A cysteine sits between a glutamine and a leucine, in a loop flanked by helices, with another cysteine three residues along. That is our landmark on today's target, a DUF1858 domain-containing protein.

Here is the target: MSEKVTKDMTISEVLKKNPKTAEVFMKHGMQCLGCPSAAGETVEQAAMVHGADADKLLEELNKVFENEE

And here is our starting binder, an antibody Fv: VH: QVQLVQSGAEVKKPGASVKVSCKASGYGFDASAFHWVRQAPGQGLEWMGRILPMYDLPKYAPRLQDRVTMTRDTSTSTVYMELSSLRSEDTAVYYCARLLDDYYVTEGVWGQGTTVTVSS VL: DVVMTQSPLSLPVTLGQPASISCKSSQSLLYNNGNNFLNWFQQRPGQSPRRLIYKASNRDSGVPDRFSGSGSGTDFTLKISRVEAEDVGVYYCMQNLADILTFGQGTRLEIK

Modelled complex:
């Protein structure tokens, strides 16, 4: 089974595991990945704060991890 | 207010390297990407790459990736772009910019530009 | 790379008249979240560029409302409803859907 990004992981955890996810976050409105309020947010929290669709964000994040396997 | 102040003009010979600095003042050095864009005399804009300072994570334009290095120094809030093996066609104004930053600032911020002249 | 093609490359305009600049991309800029990743920049003579429009149609803060952006997918337009003297300069579109950002060739707007 491939490693999977979950909505409970923080942005920092996802980026640490795979830095190529940075572009996905930015496309979903999260241009400020290093902001204090953003770095500790979960994927779900960040989607809510930025008006993004959490399911679409997770889908695209997991595509990055699939390509890394 | 956010400002980007770049290092001064450089004159270089072919084959040399140049390192341009971009110092950020105000908030949010680590917050978002710094982009580098150059403009040859009378020409359009060319994106060279960007760096995410918090993650020390560069991304380069493929045409330049074998000659360009982007780094940062968090202690001085400065990003750097180094271009090696200079050619006459590298003569340009080099800009640093927060092209896509719309989180705390509703408009992009550009440095004043650094003229690099490569002449034999 | 995504190729961005602007037309016209030179645009002389009478003061007070409208101006329109076209930008076409070699690939769709529409992402799965409904956003078009197309930006417009203005460069006045002797100055650094400035962003005018992001996500195809959103004006940056401080940009006059005579500037508007429209379009989706591969075809985009920047309009100036009434050209003023301060609008002289070169206008660039730029896409940021791909990880490698690319600019159009630029459109030089001049007062005739």
């Amino acid at each position: 089974m491939s490693e999977k990004v979950t909505k409970d992981m923080t942005i920092s955890e996802v980026l640490k595991k795979n830095p190529k996810t940075a572009e996905v976050f930015m496309k979903h409105g999260m241009q400020c990945l290093g902001c204090p309020s953003a770095a500790g947010e979960t994927v779900e929290q960040a989607a809510m704060v930025h008006g993004a669709d959490a399911d679409k964000l997770l889908e695209e994040l997991n595509k990055v991890f699939e390509n890394e396997e | 207010q956010v400002q980007l102040v770049q290092s001064g003009a450089e004159v270089k010979k072919p084959g040399a390297s140049v390192k341009v600095s971009c110092k950020a003042s105000g908030y949010g050095f680590d917050a978002s990407a710094f982009h580098w864009v150059r403009q040859a005399p009378g020409q359009g804009l060319e994106w060279m790459g960007r760096i995410l300072p918090m993650y020390d994570l560069p991304k380069y334009a493929p045409r330049l990736q074998d000659r360009v290095t982007m780094t940062r120094d968090t202690s001085t809030s400065t990003v750097y772009m180094e271009l090696s093996s200079l050619r006459s066609e590298d003569t340009a104004v080099y800009y640093c910019a927060r092209l896509l930053d719309d989180y705390y600032v509703t408009e992009g911020v550009w440095g004043q530009g650094t003229t690099v002249t490569v002449s034999s | 790379d995504v190729v961005m093609t602007q037309s016209p490359l030179s645009l002389p305009v009478t003061l007070g008249q409208p101006a329109s600049i076209s930008c076409k991309s070699s690939q769709s800029l529409l992402y799965n979240n409904g956003n078009n990743f197309l930006n417009w920049f203005q460069q006045r003579p002797g100055q650094s560029p400035r962003r005018l429009i992001y996500k195809a149609s959103n004006r940056d803060s401080g940009v006059p409302d005579r500037f508007s952006g429209s379009g989706s997918g591969t075809d985009f337009t920047l309009k100036i409803s009434r050209v003023e003297a301060e609008d002289v300069g070169v206008y660039y579109c730029m896409q940021n859907l791909a990880d490698i950002l690319t600019f159009g060739q630029g459109t030089r707007l001049e007062i005739k």

Every structure and binding outcome we discuss is a prediction, with no laboratory measurement behind it. Binder residues are marked VH or VL, and numbering runs sequentially along each chain rather than following an antibody scheme. Each candidate is made from the incumbent, the best design so far, and compared with it.

## Candidate 1

We begin with VH Ala31 to Gln in CDR-H1 and VH Tyr104 to Trp in CDR-H3. Predicted affinity is lower. In the starting design, the alanine makes backbone-to-backbone hydrogen bonds with target Leu33 and Gly34, while the tyrosine rests against target Cys32 and Cys35. Larger side chains may crowd this loop, but the candidate cannot be placed reliably, and we cannot separate the mutations.

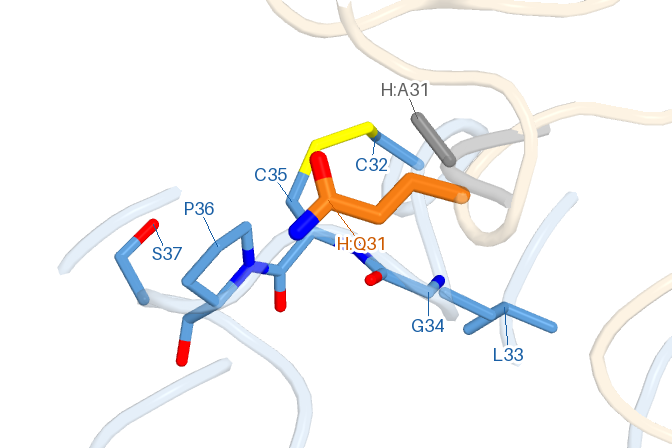
VH Ala31 to Gln, overlaid on the earlier pose near target Cys32 through Ser37, with the old side chain gray, the new one orange and target residues blue. Each close-up shows one of several predicted models, with close polar atoms joined by dashes; the text follows the consensus of the predictions, so the two can differ.

## Candidate 2

Over in CDR-L1, we take VL Tyr31 to Leu and VL Phe37 to Arg. Predicted affinity is higher, and this becomes the incumbent.

Both aromatic rings lie against target Lys27 beforehand, and the tyrosine also contacts and hydrogen-bonds to target His28. The leucine finds no lasting partner, but the arginine meets target Gly29 and Gln31, hydrogen-bonding to the glycine's backbone. Elsewhere, the backbone of VH Asp101 bonds to target Gln31, VH Tyr104 reaches target Glu41, and VH Val105 meets target Cys35, while VL Asn32 loses its backbone bond to target Lys56. The pair may help by letting CDR-H3 settle against the cysteine loop.

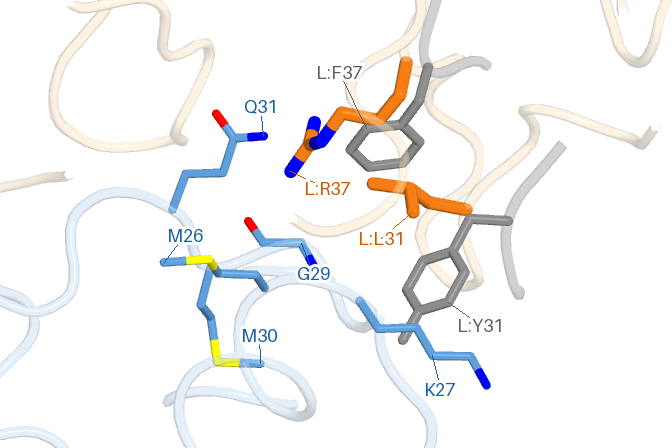
VL Tyr31 to Leu and VL Phe37 to Arg near target Lys27, Gly29 and Gln31, with the old binder overlaid on the new pose.

## Candidate 3

Now consider VL Leu31 to Trp alone. The result is lower predicted affinity. Where leucine has no stable contact, tryptophan lies against target His28 and Gly29 and bonds to the backbone of target His50. But the pose shifts. VH Asp101 trades its backbone bond to target Gln31 for side-chain bonds to the target backbone at Gln31 and Cys32, and VH Ala31 loses its pairing with target Leu33 and Gly34. The local gain apparently costs more across the interface than it brings in.

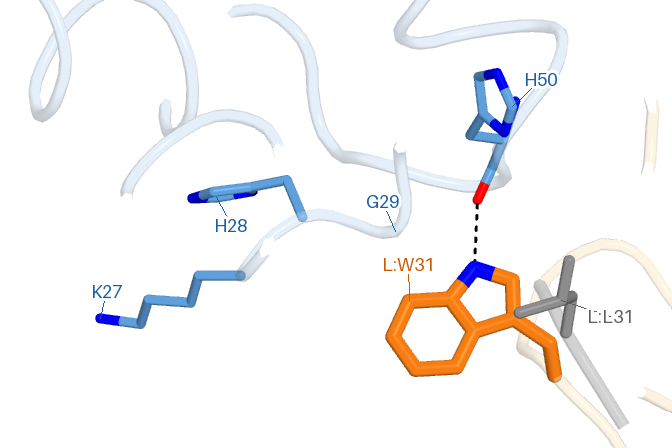
VL Leu31 to Trp near target His28, Gly29 and His50, with the old binder overlaid on the new pose.

## Candidate 4

Next come VH Asp30 to Leu and VH Ala31 to Glu. Predicted affinity is far lower. In the incumbent, the aspartate only grazes target Gly34, whereas the alanine pairs with the target backbone. We have no dependable new structure, but this result and the earlier glutamine both fit a preference for something small at VH position 31.

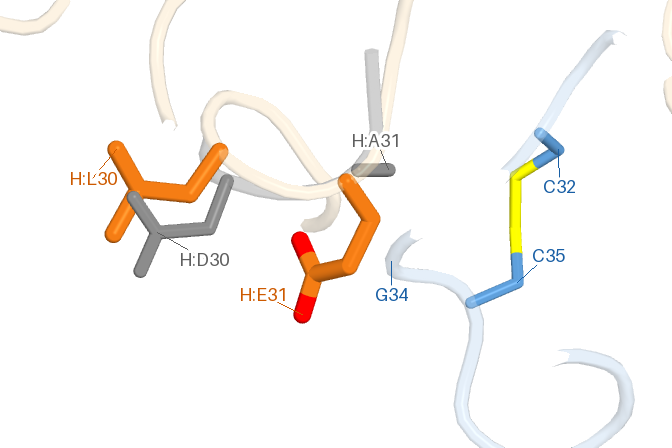
VH Asp30 to Leu and VH Ala31 to Glu beside target Cys32, Gly34 and Cys35.

## Candidate 5

In CDR-H3, we pair VH Asp102 to Leu with VH Tyr103 to Asn. This gives much lower predicted affinity. The aspartate nestles against target Cys32 and hydrogen-bonds to the target backbone at Gln31 and Cys32, while the tyrosine covers target Val49. A leucine side chain cannot accept those bonds, and asparagine offers less nonpolar surface than a ring. Either loss could matter, and the new pose is unresolved.

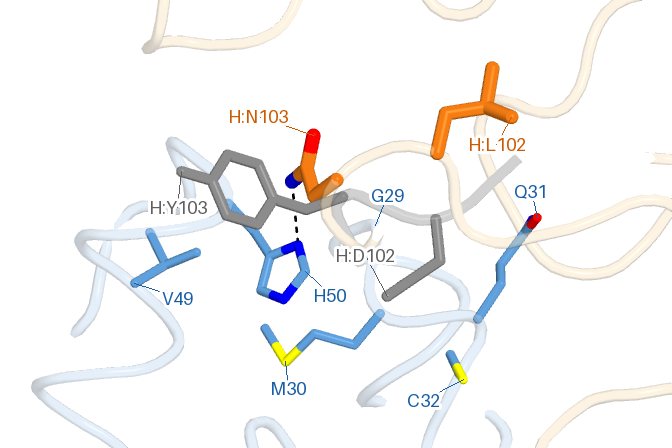
VH Asp102 to Leu and VH Tyr103 to Asn near target Gln31, Cys32, Val49 and His50.

## Candidate 6

What about VH Asp30 to Ser? Predicted affinity is essentially unchanged, so the incumbent stays. A glancing contact with target Gly34 gives way to no consistent contact. The negative charge here seems dispensable, which casts some suspicion on the glutamate in candidate 4, although serine cannot tell us how leucine behaves.

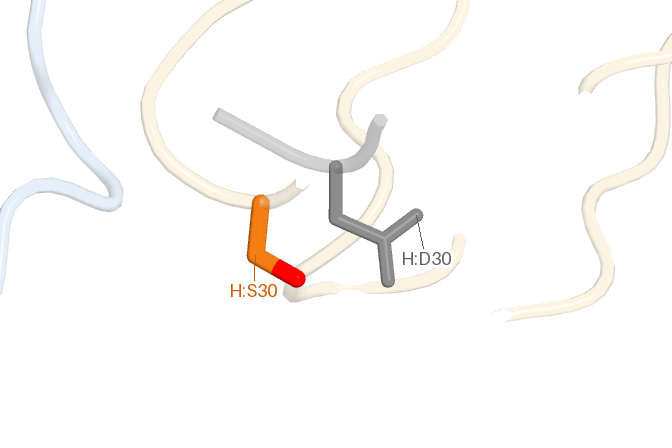
VH Asp30 to Ser, with no target residue close enough to be drawn.

## Candidate 7

Here we combine VH Tyr104 to Thr with VL Arg37 to Phe, its starting identity. Predicted affinity comes out far lower. In the incumbent, the tyrosine lies across target Ser37, Ala38 and Glu41, hydrogen-bonding to the glutamate. Threonine probably cannot reach so far, and phenylalanine cannot donate arginine's bond to the backbone of target Gly29. No trustworthy pose emerges to check either idea.

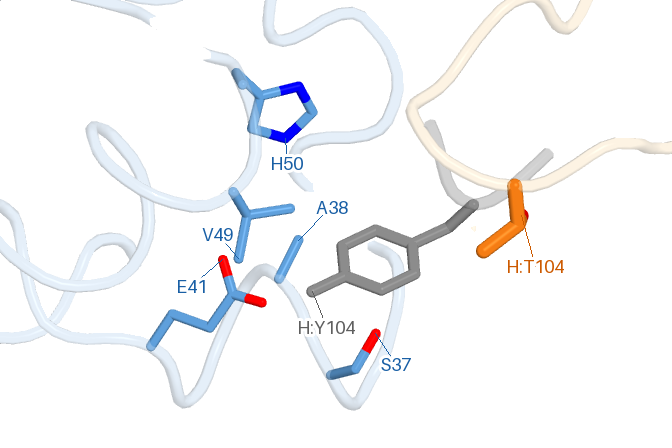
VH Tyr104 to Thr beside target Ser37, Ala38 and Glu41.

## Candidate 8

This time the only mutation is VH Asp102 to Arg. We get far lower predicted affinity. A short, negative hydrogen-bond acceptor facing the target backbone at Gln31 and Cys32 becomes a long, positive donor. The new contacts are uncertain, but the loss belongs to this mutation, and a mismatch in size and bonding chemistry is the likely reason.

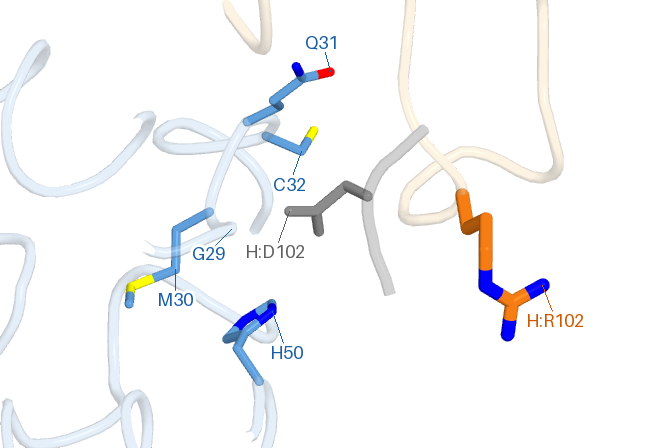
VH Asp102 to Arg, overlaid on the earlier pose near target Gln31, Cys32 and His50.

## Candidate 9

Move one residue back, to VH Asp101 to Tyr. Predicted affinity is much lower. The aspartate bonds to target Gln31 through its own backbone, which tyrosine could also do, so that contact alone does not explain the result. The ring might crowd the interface or reshape CDR-H3, but we have no reliable structure to consult.

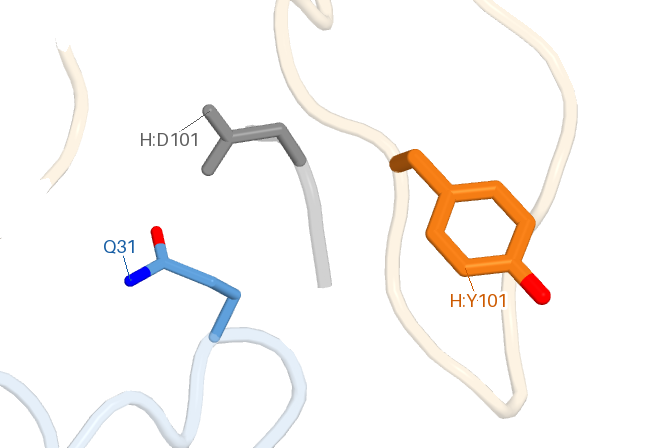
VH Asp101 to Tyr beside target Gln31.

## Candidate 10

Now VH Tyr104 to Thr comes with VL Asn96 to Asp in CDR-L3. Together they leave predicted affinity far lower. The ring that spans target Ser37, Ala38 and Glu41 is removed, and a charge appears at a residue whose backbone bonds to target Gln31. The complex cannot be modelled with confidence. Sharing the threonine with candidate 7 makes it a suspect, though neither candidate isolates it.

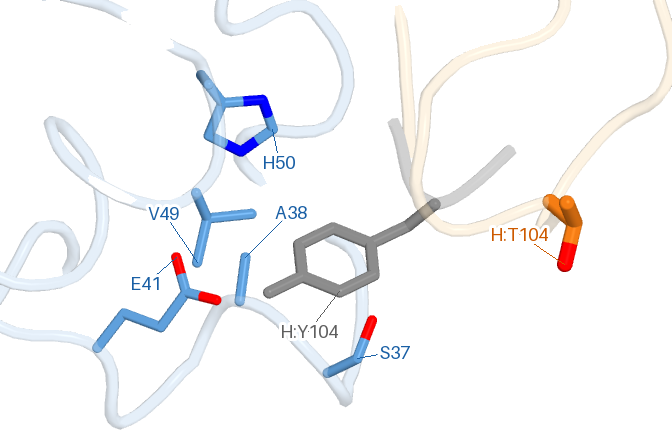
VH Tyr104 to Thr with target Ser37, Ala38, Glu41, Val49 and His50.

## Candidate 11

Let's turn to VH Met54 to Lys in CDR-H2 and VL Asn33 to Gln in CDR-L1. The pair has higher predicted affinity, and both mutations enter the incumbent.

The methionine only brushes target Gly34, and the asparagine sits against target Gly51. Neither replacement holds a contact. Instead, VH Tyr103 gains target His50, VH Tyr104 gains target Val49, and VL Asn32 bonds to the backbone of target His50, while VL Arg37 loses its bond to target Gly29. The benefit looks indirect, perhaps a closer fit around the histidine, and we cannot assign it to either mutation.

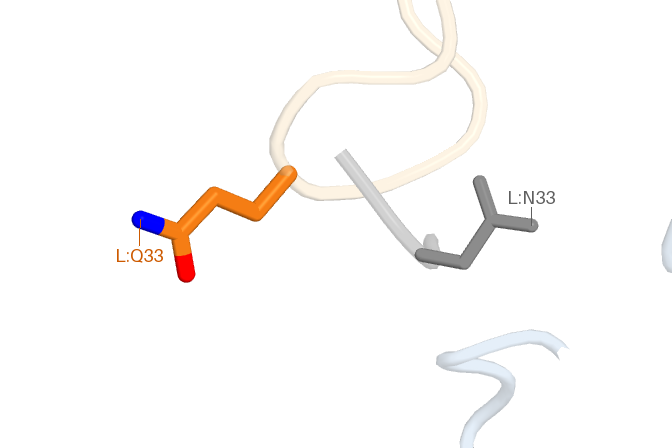
VL Asn33 to Gln, with the old binder overlaid on the new pose and no target residue near enough to draw.

## Candidate 12

Staying in CDR-H2, we take VH Tyr55 to Trp. Predicted affinity is higher, so the tryptophan is carried forward. Tyrosine lies against target Leu15 and Pro19, and tryptophan keeps those partners while reaching target Leu33. Its broader ring plausibly buries more of this hydrophobic patch, bridging the helical surface and the cysteine loop.

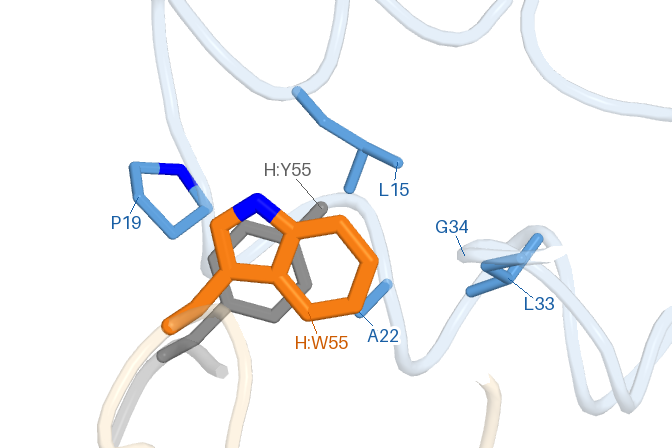
VH Tyr55 to Trp among target Leu15, Pro19 and Leu33.

## Candidate 13

Back in CDR-H3, we have VH Leu99 to Asn and VH Asp101 to Glu. The outcome is far lower predicted affinity. The leucine only skims target Gln31, but the aspartate now bonds to it through both backbone and side chain. Glutamate keeps the charge, yet its extra length may spoil that geometry. Losing the leucine could also unsettle the loop, and no convincing pose is available.

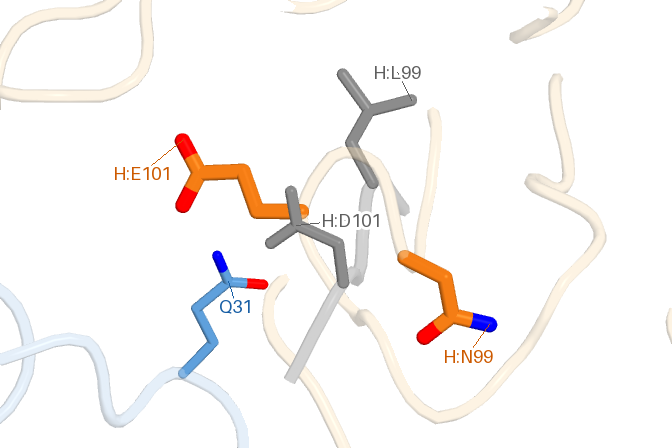
VH Leu99 to Asn and VH Asp101 to Glu, overlaid on the earlier pose beside target Gln31.

## Candidate 14

Take VH Asp102 to Thr together with VL Leu97 to His in CDR-L3. Predicted affinity ends up much lower. The incumbent's aspartate fits against target Gln31 and Cys32, bonding to the cysteine's backbone and to target His50. The leucine hardly reaches target Lys27. Losing the carboxylate therefore seems the likelier cause, though the mutations come together and the binding geometry is unresolved.

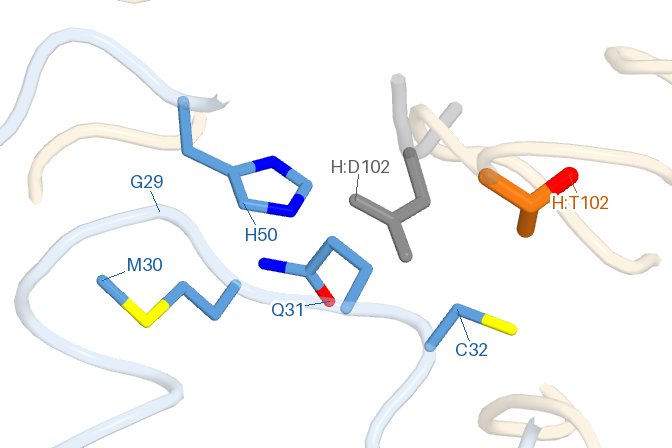
VH Asp102 to Thr near target Gln31, Cys32 and His50.

## Candidate 15

Here are VH Leu57 to Phe in CDR-H2 and VH Tyr104 to Asn. Predicted affinity is far lower. Phenylalanine firms up leucine's faint contacts with target Pro19 and Lys20, and VH Lys59 gains contact with target Glu23. But asparagine keeps none of tyrosine's hold on target Ser37, Glu41 and Val49. VH Ala31 also loses its backbone bond to target Leu33, and VH Trp55 leaves target Pro19. These losses appear to outweigh the added packing.

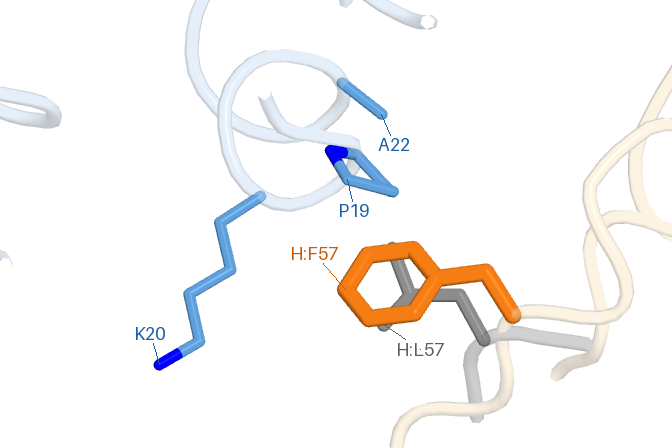
VH Leu57 to Phe beside target Pro19, Lys20 and Ala22.

## Candidate 16

Now we pair VH Asp102 to Asn with VH Tyr104 to Ser. This yields much lower predicted affinity. Asparagine resembles aspartate in shape but swaps an acceptor for a donor and loses the charge, which may disturb bonding to target Cys32 and His50. Serine is probably too short to span target Ser37, Glu41 and Val49 as tyrosine does. With no credible pose, both explanations stay open.

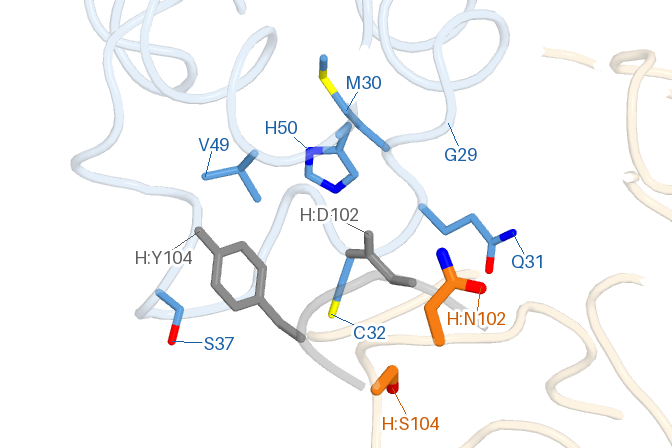
VH Asp102 to Asn and VH Tyr104 to Ser, overlaid on the earlier pose near target Cys32, Ser37, Val49 and His50.

## What the target wants

Our best design is candidate 12. It carries VH Met54 to Lys, VH Tyr55 to Trp, VL Tyr31 to Leu, VL Asn33 to Gln and VL Phe37 to Arg. Its predicted affinity is far higher than the starting design's, and its interface is modelled with moderate confidence.

Here is its sequence: VH: QVQLVQSGAEVKKPGASVKVSCKASGYGFDASAFHWVRQAPGQGLEWMGRILPKWDLPKYAPRLQDRVTMTRDTSTSTVYMELSSLRSEDTAVYYCARLLDDYYVTEGVWGQGTTVTVSS VL: DVVMTQSPLSLPVTLGQPASISCKSSQSLLLNQGNNRLNWFQQRPGQSPRRLIYKASNRDSGVPDRFSGSGSGTDFTLKISRVEAEDVGVYYCMQNLADILTFGQGTRLEIK

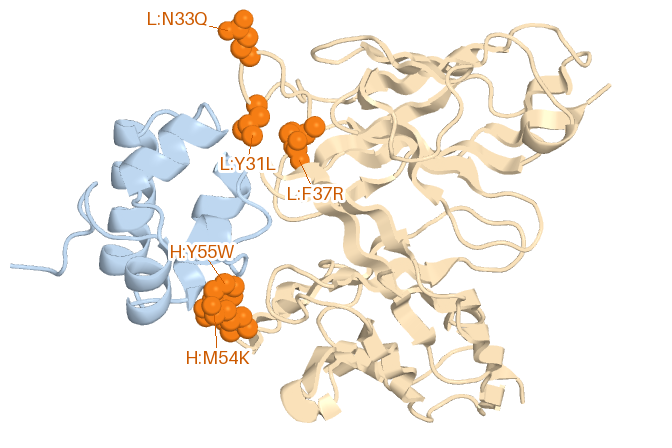
The whole final complex, with the target pale blue, the binder pale orange and side chains that differ from the start as orange spheres.

The predictions favor a binder built around the target's cysteine loop. Short aspartates at VH positions 101 and 102 supply hydrogen bonds to target Gln31, Cys32 and His50. Small VH Ala31 pairs with the loop's backbone, while VH Tyr103 and Tyr104 cover the surface around target Ser37, Glu41, Val49 and His50. Our evidence for that alanine and those tyrosines comes only from paired mutations.

Beside the loop, the predictions favor a broad aromatic at VH position 55, over target Leu15, Pro19 and Leu33. VH Arg50 and Lys59 form modelled salt bridges with target Glu23, although no candidate tests them. VL Leu31 with VL Arg37 is favored as a pair, as is VH Lys54 with VL Gln33, and VH position 30 tolerates serine.

To keep predicted affinity high, avoid replacing the CDR-H3 aspartates, shrinking the neighboring tyrosines or enlarging VH Ala31. And be wary of bulk such as tryptophan at VL position 31, where new contacts come with the loss of backbone pairing on the cysteine loop.